# Fitting a minibinder to a mycobacterial polyketide cyclase

How can a small protein cover a patch of leucines, prolines and phenylalanines while accommodating the exposed backbone and charges around it? That is the problem posed by this site on a polyketide cyclase from Mycobacteriaceae. Every structure and binding effect described here is computed, not measured.

Target sequence: MLMPSFKLQPLVESDFNTSDFVYTFSTPLPKDAATVWAELNGESPLHWCKAINKIGWTSPEPRGVGSTRTAKLALPGAAVNERFIVWEESPERYRNAFTVETATFPGTKRFGELYEVVGTATGSLFTWSFFIEPTLGFTRHLKPVIRRGLSGLITDTQKHFA

Starting binder, 65 residues: RNAADAAFLAIILYFISNADSDDGDGEDNRKVKLFFVLVYRFLTRVAADDADDADDDDEEEEREQ

In silico complex, binder last:
């Protein structure tokens, strides 16, 4: 990439337990947890999201803590490099999280995401949490704007698994 | 710094534009998306140039020792 590269500060798992910079969405899905999990972490993660152009794995298998991905966003030239810091798989509960190490765009101090898929009687419950700390810091009025921007990712996921 | 903060906001507004668009993007929505892309690229370049200027300042501080 010949675009600028901006370093972010790393997240740890407990950062997702805070409230200032975390945006959490939950939705039931009609597919079982193992099926949803396999697509989330497969060869073309999140290919159904309009805001994402392409995500590719940049580390070898097996997948787990330390796995890396490059996510190219639909905004041309916007990309992030992600490193997984949590990876847990058990019957009917799957969970992972990454921290963004670098981005082609400035303005974000810390950024990461947490995915959880839990089996239910009718399919699964998918929870997608975003940690986004802008370099401009916390403003109460910015949260609904960011949440609105993220909501399309969840809607596209609901549509894909419907 | 201001350019970096503005670039972040431009990205968020682009995401909102995508979230509100189902598939039948009108010509006006495409123009809005293009506008944010151009603004984002300009502001990202300015932020990168500001970082380069900061590196030059660091060299001057070294000479004061």
């Amino acid at each position: 990439m010949l675009m600028p590269s901006f370093k972010l500060q790393p997240l740890v798992e407990s950062d997702f337990n805070t409230s200032d910079f975390v945006y959490t969405f939950s939705t039931p899905l009609p597919k079982d947890a193992a099926t949803v999990w396999a697509e989330l972490n497969g060869e073309s993660p999140l290919h159904w999201c309009k805001a994402i152009n392409k995500i590719g794995w940049t580390s070898p298998e097996p997948r787990g803590v330390g796995s890396t991905r490059t996510a190219k966003l639909a905004l041309p030239g916007a990309a992030v490099n992600e490193r997984f810091i949590v990876w847990e798989e058990s019957p009917e509960r799957y969970r992972n999280a990454f921290t963004v190490e670098t981005a082609t765009f400035p303005g974000t101090k810390r950024f990461g995401e947490l995915y959880e898929v839990v089996g239910t009687a009718t399919g699964s419950l998918f929870t997608w949490s975003f940690f986004i700390e802008p370099t401009l810091g916390f403003t109460r009025h910015l949260k609904p704007v960011i949440r609105r921007g993220l909501s399309g990712l969840i809607t596209d996921t609901q549509k894909h698994f419907a | 710094r201001n350019a970096a903060d503005a670039a972040f906001l431009a990205i968020i507004l682009y995401f909102i534009s995508n979230a509100d668009s189902d598939d039948g993007d009108g010509e006006d929505n495409r123009k809005v998306k293009l506008f944010f892309v151009l603004v984002y690229r300009f502001l990202t370049r300015v932020a990168a140039d500001d970082a380069d200027d900061a590196d030059d300042d660091d060299e001057e501080e070294e000479r004061e020792q």

Two binder helices face the site. Each round alters the incumbent, the best design so far, and only predicted improvements are carried forward. Changed residues are always the binder's, and the residues they touch are the target's.

## Round 1: phenylalanine in place of Tyr14, lysine in place of Arg41

Problem: Tyr14, in the first helix, rests on Ala74 and Leu75, while Arg41, in the second, grazes Pro76. Is predicted binding better, worse or the same?

Solution: The same. The contacts persist, suggesting that neither the hydroxyl nor the guanidinium is essential.

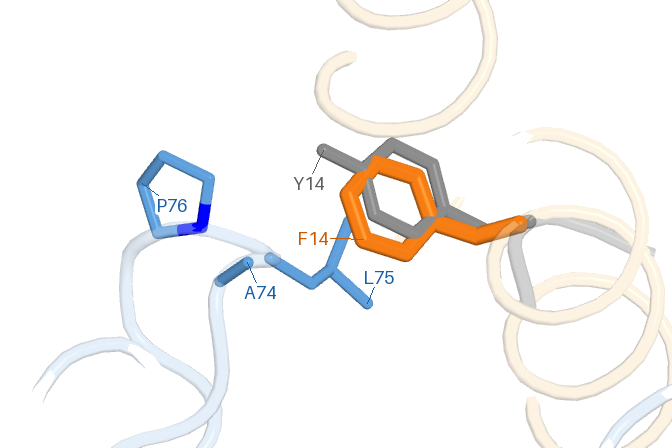
Phenylalanine (orange) in place of Tyr14 (gray), with the target's Ala74, Leu75 and Pro76 (blue). In every panel, a dashed line is a polar contact in that particular model; a bond that most other predictions lack is treated as absent in the text.

## Round 2: phenylalanine in place of Ala7, tryptophan in place of Asn18

Problem: In the first helix, Ala7 meets Pro106, and Asn18 brushes Lys50, Ala51 and Ala74. Is the variant expected to bind more tightly or more loosely?

Solution: More loosely, with no reliable placement. Either large ring could crowd the interface.

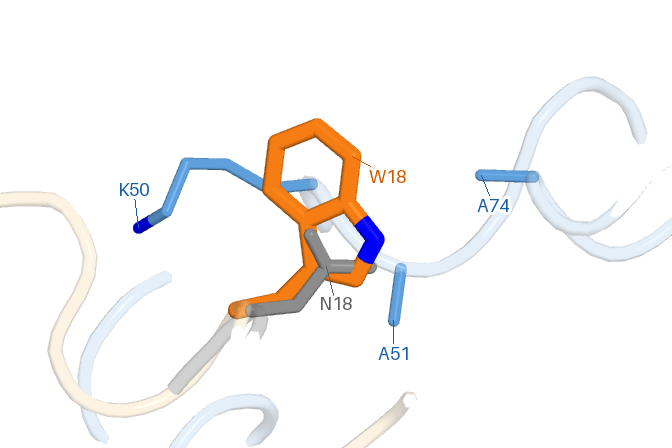
Tryptophan in place of Asn18, with the target's Lys50, Ala51 and Ala74.

## Round 3: phenylalanine in place of Ile11

Problem: Ile11, in the first helix, lies against Leu75 and Phe105. Would this change hurt?

Solution: Yes, it is predicted to, and the binding position becomes uncertain. Both side chains are nonpolar, so shape is probably the difficulty.

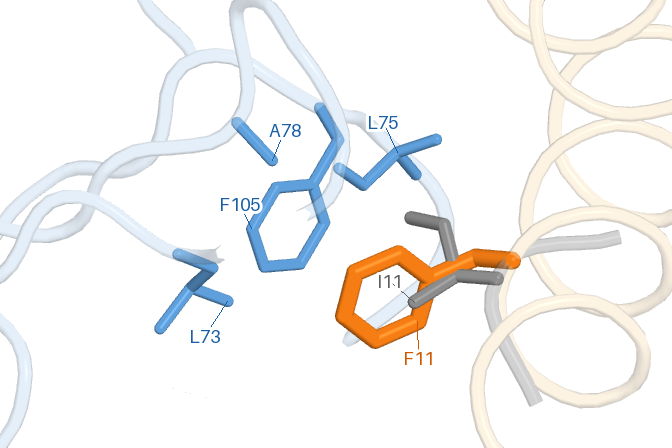
Phenylalanine in place of Ile11, with the target's Leu75 and Phe105.

## Round 4: valine in place of both Asn18 and Arg41

Problem: Asn18 only skims Lys50, Ala51 and Ala74, as Arg41 does Pro76. Is predicted binding better, worse or unchanged?

Solution: Better, making this the incumbent. Val18 settles against Lys50 and Ala51, Val41 has no lasting contact, and the binder's Tyr40 and Thr44 reach the target's Met3. Added nonpolar packing may explain the gain, though neither change can claim it alone.

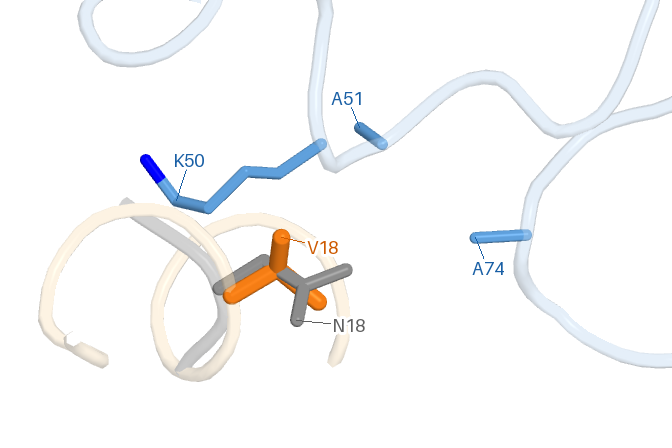
Valine in place of Asn18, with the target's Lys50, Ala51 and Ala74.

## Round 5: aspartate in place of Ile16

Problem: Ile16, in the first helix, leans on Arg148 and Gly149. Does modelled binding tighten or loosen?

Solution: Neither. Asp16 touches Val145 and forms a salt bridge with Arg148, but the binder loses packing on Met3. The cost of stripping water from the charges may also offset their attraction.

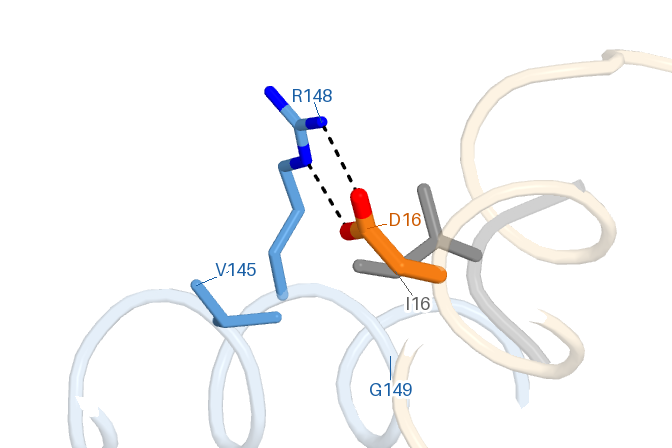
Aspartate in place of Ile16, with the target's Val145, Arg148 and Gly149.

## Round 6: tyrosine in place of Phe8

Problem: Phe8, in the first helix, nestles among Gly107, Ile132, Pro134 and Ile146. Would a hydroxyl hurt?

Solution: Yes, predicted binding weakens, and no dependable complex emerges. This nonpolar pocket probably lacks room or a partner for the hydroxyl.

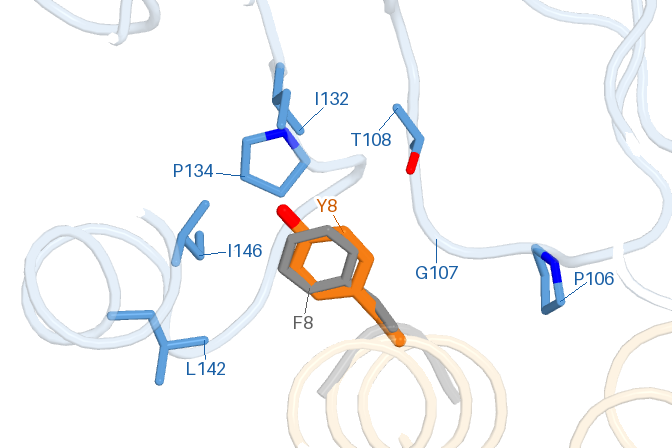
Tyrosine in place of Phe8, with the target's Gly107, Ile132, Pro134 and Ile146.

## Round 7: arginine in place of Leu9, tryptophan in place of Tyr40

Problem: Leu9, in the first helix, grazes Leu142. Tyr40, in the second, covers Met3, Leu75, Ala78 and Phe105 and hydrogen-bonds to Thr104. Is the prediction better, worse or the same?

Solution: Far worse, without a trustworthy placement. Disturbing the closely surrounded tyrosine is a plausible cause, but the arginine may contribute.

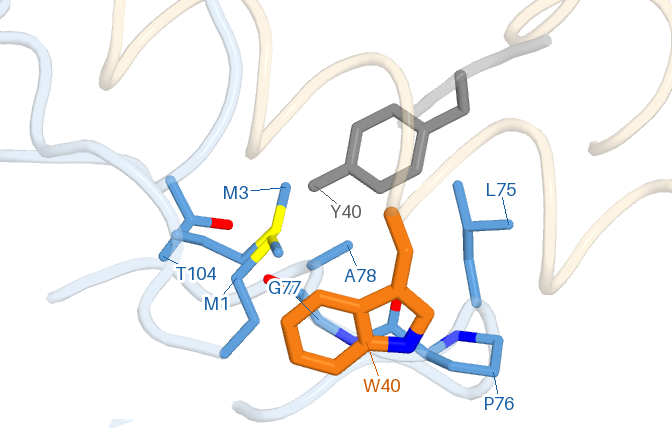
Tryptophan in place of Tyr40, overlaid on the incumbent's pose, with the target's Met3, Leu75, Ala78 and Thr104.

## Round 8: isoleucine in place of Thr44

Problem: Thr44, in the second helix, sits among Met3, Pro4, Phe6 and Pro106. Should we expect tighter or looser binding?

Solution: Looser, and the fit is left unresolved. Despite its nonpolar surroundings, this space may be too small for isoleucine.

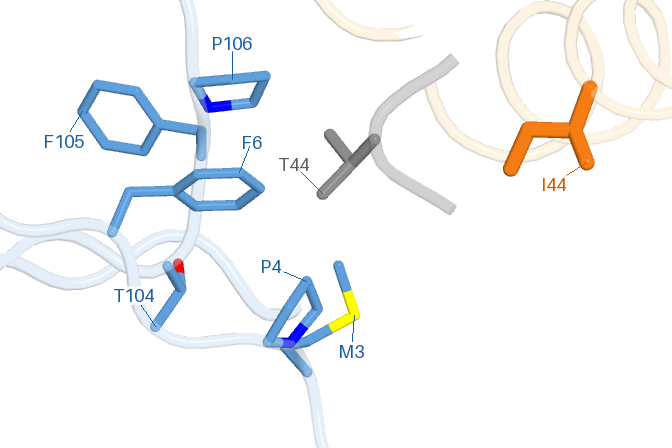
Isoleucine in place of Thr44, overlaid on the incumbent's pose, with the target's Met3, Pro4, Phe6 and Pro106.

## Round 9: lysine in place of Ile12, glycine in place of Asp20

Problem: In the first helix, Ile12 contacts Val145 and Ile146, and Asp20 forms a salt bridge with Arg148. Would these changes hurt?

Solution: Yes, badly, by prediction, leaving no credible arrangement. Either the charge facing nonpolar residues or the lost salt bridge could be responsible.

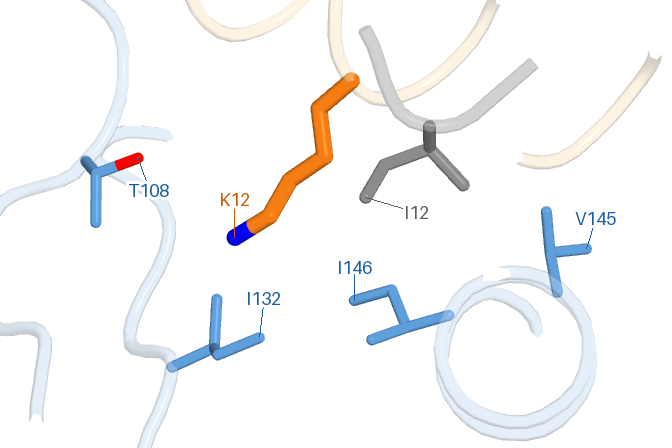
Lysine in place of Ile12, overlaid on the incumbent's pose, with the target's Val145 and Ile146.

## Round 10: aspartate in place of Gly24

Problem: Gly24 lies in a loop, without lasting target contact. Is computed binding better, worse or the same?

Solution: The same. Asp24 also stays clear of the target, which probably explains the indifference.

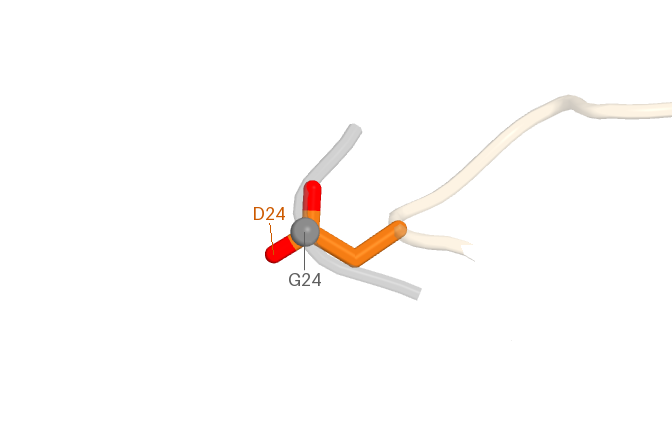
Aspartate in place of Gly24, with no target residue close enough to draw.

## Round 11: arginine in place of Ala51

Problem: The binder's Ala51, in the second helix, has no steady partner. Is predicted binding tighter or looser?

Solution: Tighter, and the variant becomes the incumbent. Arg51 hydrogen-bonds to the backbone of Ser5, apparently exploiting its length. The binder's Asp5 also gains a hydrogen bond to the target's backbone at Leu136, as does Tyr40 at Pro76 and Ala78.

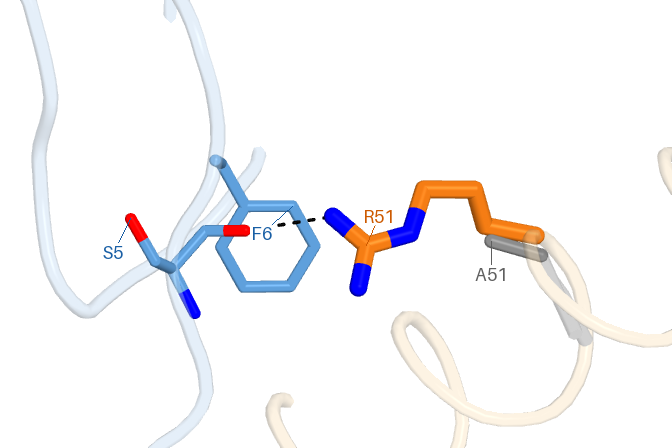
Arginine in place of the binder's Ala51, with the target's Ser5 and Phe6.

## Round 12: alanine in place of Val18

Problem: Val18 rests on the target's Lys50 and Ala51. Would trimming it hurt?

Solution: Yes, the predicted loss is large, and the placement becomes unreliable. Alanine is probably too short to maintain that packing, which supports a role for Val18 in round 4.

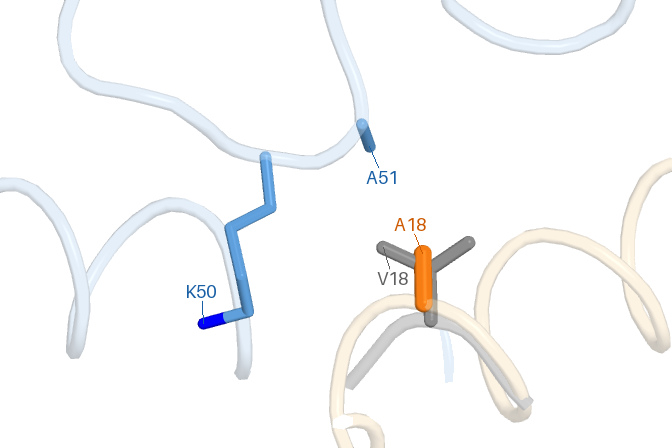
Alanine in place of Val18, with the target's Lys50 and Ala51.

## Round 13: histidine in place of Ile16

Problem: Ile16 now leans on Arg148. Is modelled binding better, worse or the same?

Solution: The same. His16 touches Val145 and Arg148, while the binder's Asp22 nears the target's like-charged Asp156. As with aspartate, position 16 seems tolerant.

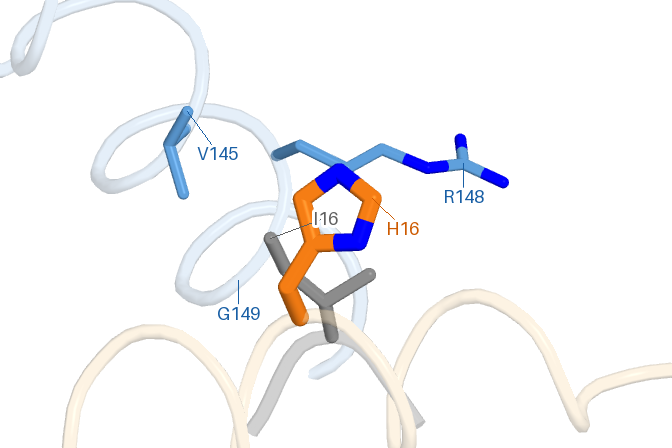
Histidine in place of Ile16, with the target's Val145, Arg148 and Gly149.

## Round 14: asparagine in place of both Val37 and Thr44

Problem: In the second helix, Val37 contacts Leu75 and Pro76, and Thr44 contacts Met3, Pro4, Phe6 and Pro106. Is tighter or looser binding expected?

Solution: Much looser, and the binder shifts. Asn37 keeps its partners, while Asn44 retains only Pro4 and hydrogen-bonds to Thr104's backbone. The binder's Asp5 and Tyr40 lose their bonds to the target's backbone. New polar contacts, including a salt bridge from its Asp22 to the target's Lys159, apparently cannot compensate. Either change could be to blame.

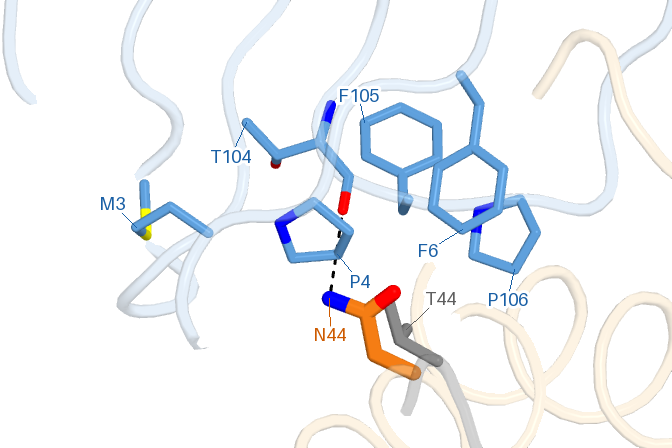
Asparagine in place of Thr44, with the target's Pro4, Phe6, Thr104 and Pro106.

## Round 15: isoleucine in place of Ala47

Problem: Ala47, in the second helix, meets Phe6 and Pro106. Would a larger side chain hurt?

Solution: Yes, severely in the prediction, with no convincing complex. The helix probably approaches too closely here to admit isoleucine.

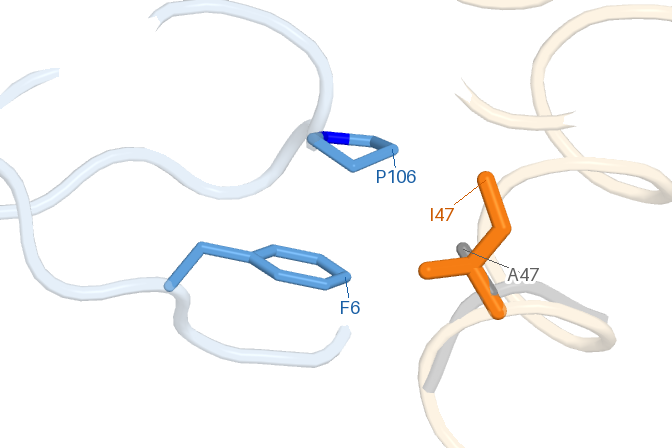
Isoleucine in place of Ala47, with the target's Phe6 and Pro106.

## Round 16: isoleucine in place of Val37

Problem: Val37 lies against Leu75 and Pro76. Is predicted binding better, worse or the same?

Solution: The same. Ile37 keeps both partners, and its extra carbon seems to add nothing.

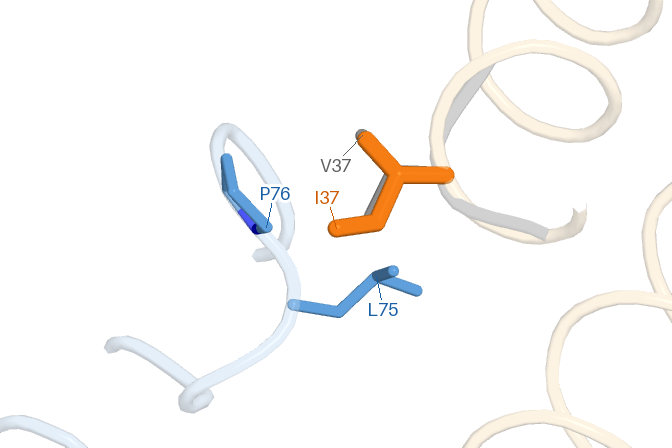
Isoleucine in place of Val37, with the target's Leu75 and Pro76.

## Round 17: threonine in place of Val37

Problem: A hydroxyl replaces one methyl of the valine touching Leu75 and Pro76. Does computed binding tighten or loosen?

Solution: It tightens, giving a new incumbent. Thr37 touches only Pro76. The binder's Phe8, Lys33 and Val41 gain packing on the target's Thr108, Pro76 and Met3, respectively, while its Asp5 loses the Leu136 hydrogen bond and its Ala47 leaves Phe6. These trades do not clearly explain the gain.

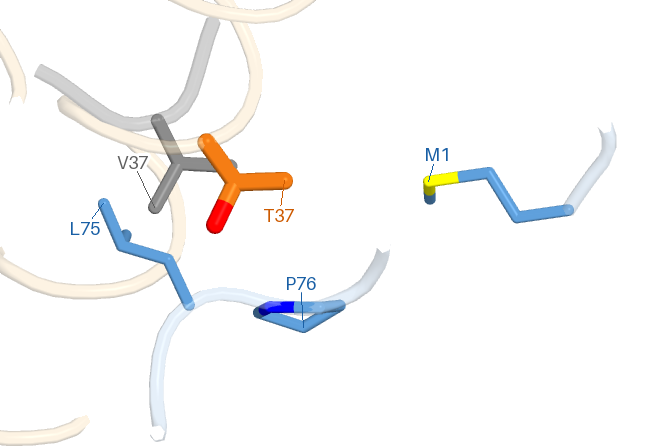
Threonine in place of Val37, with the target's Leu75 and Pro76.

## Round 18: arginine in place of Leu34

Problem: Leu34, in the second helix, has no persistent target contact. Would this change hurt?

Solution: Yes, it is predicted to. Arg34 finds no partner either, but contacts elsewhere rearrange, and the binder's Lys33 and Tyr40 lose their hold on the target's Pro76. The effect is probably indirect, perhaps through how the helices sit together.

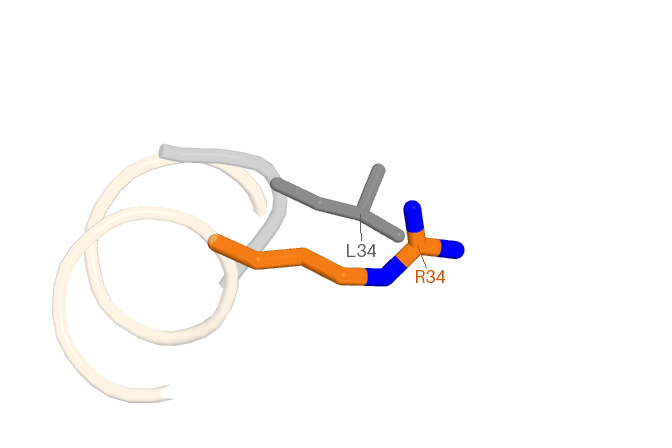
Arginine in place of Leu34, with no target residue close enough to draw.

## What this target wants

The best design comes from round 17 and carries Val18, Thr37, Val41 and Arg51. It is predicted to bind far better than the start, with a confidently modelled interface.

Final sequence: RNAADAAFLAIILYFISVADSDDGDGEDNRKVKLFFTLVYVFLTRVAADDRDDADDDDEEEEREQ

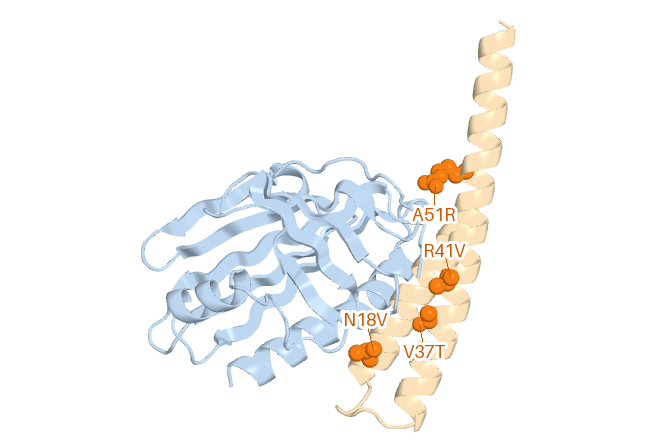
The final complex, with the target pale blue, the binder pale orange and the changed side chains as orange spheres.

Along the binder's first helix, the predictions favor closely fitted nonpolar side chains: Phe8 in the pocket by the target's Ile132 and Pro134, Ile11 on Leu75 and Phe105, and Val18 on Lys50 and Ala51. The binder's Ile12, Phe15 and Asp20 also make contacts, though none is tested alone.

Along the second helix, they favor threonine at 37, small residues at 44 and 47 near the target's Pro106, and Arg51 reaching the target's backbone. Tyr40 supplies both packing and hydrogen bonds. Binder positions 16 and 24 appear forgiving.

The predictions argue against a hydroxyl on Phe8, extra bulk at 11, 44 or 47, trimming Val18, and arginine at 34, even though that position makes no steady contact with the target.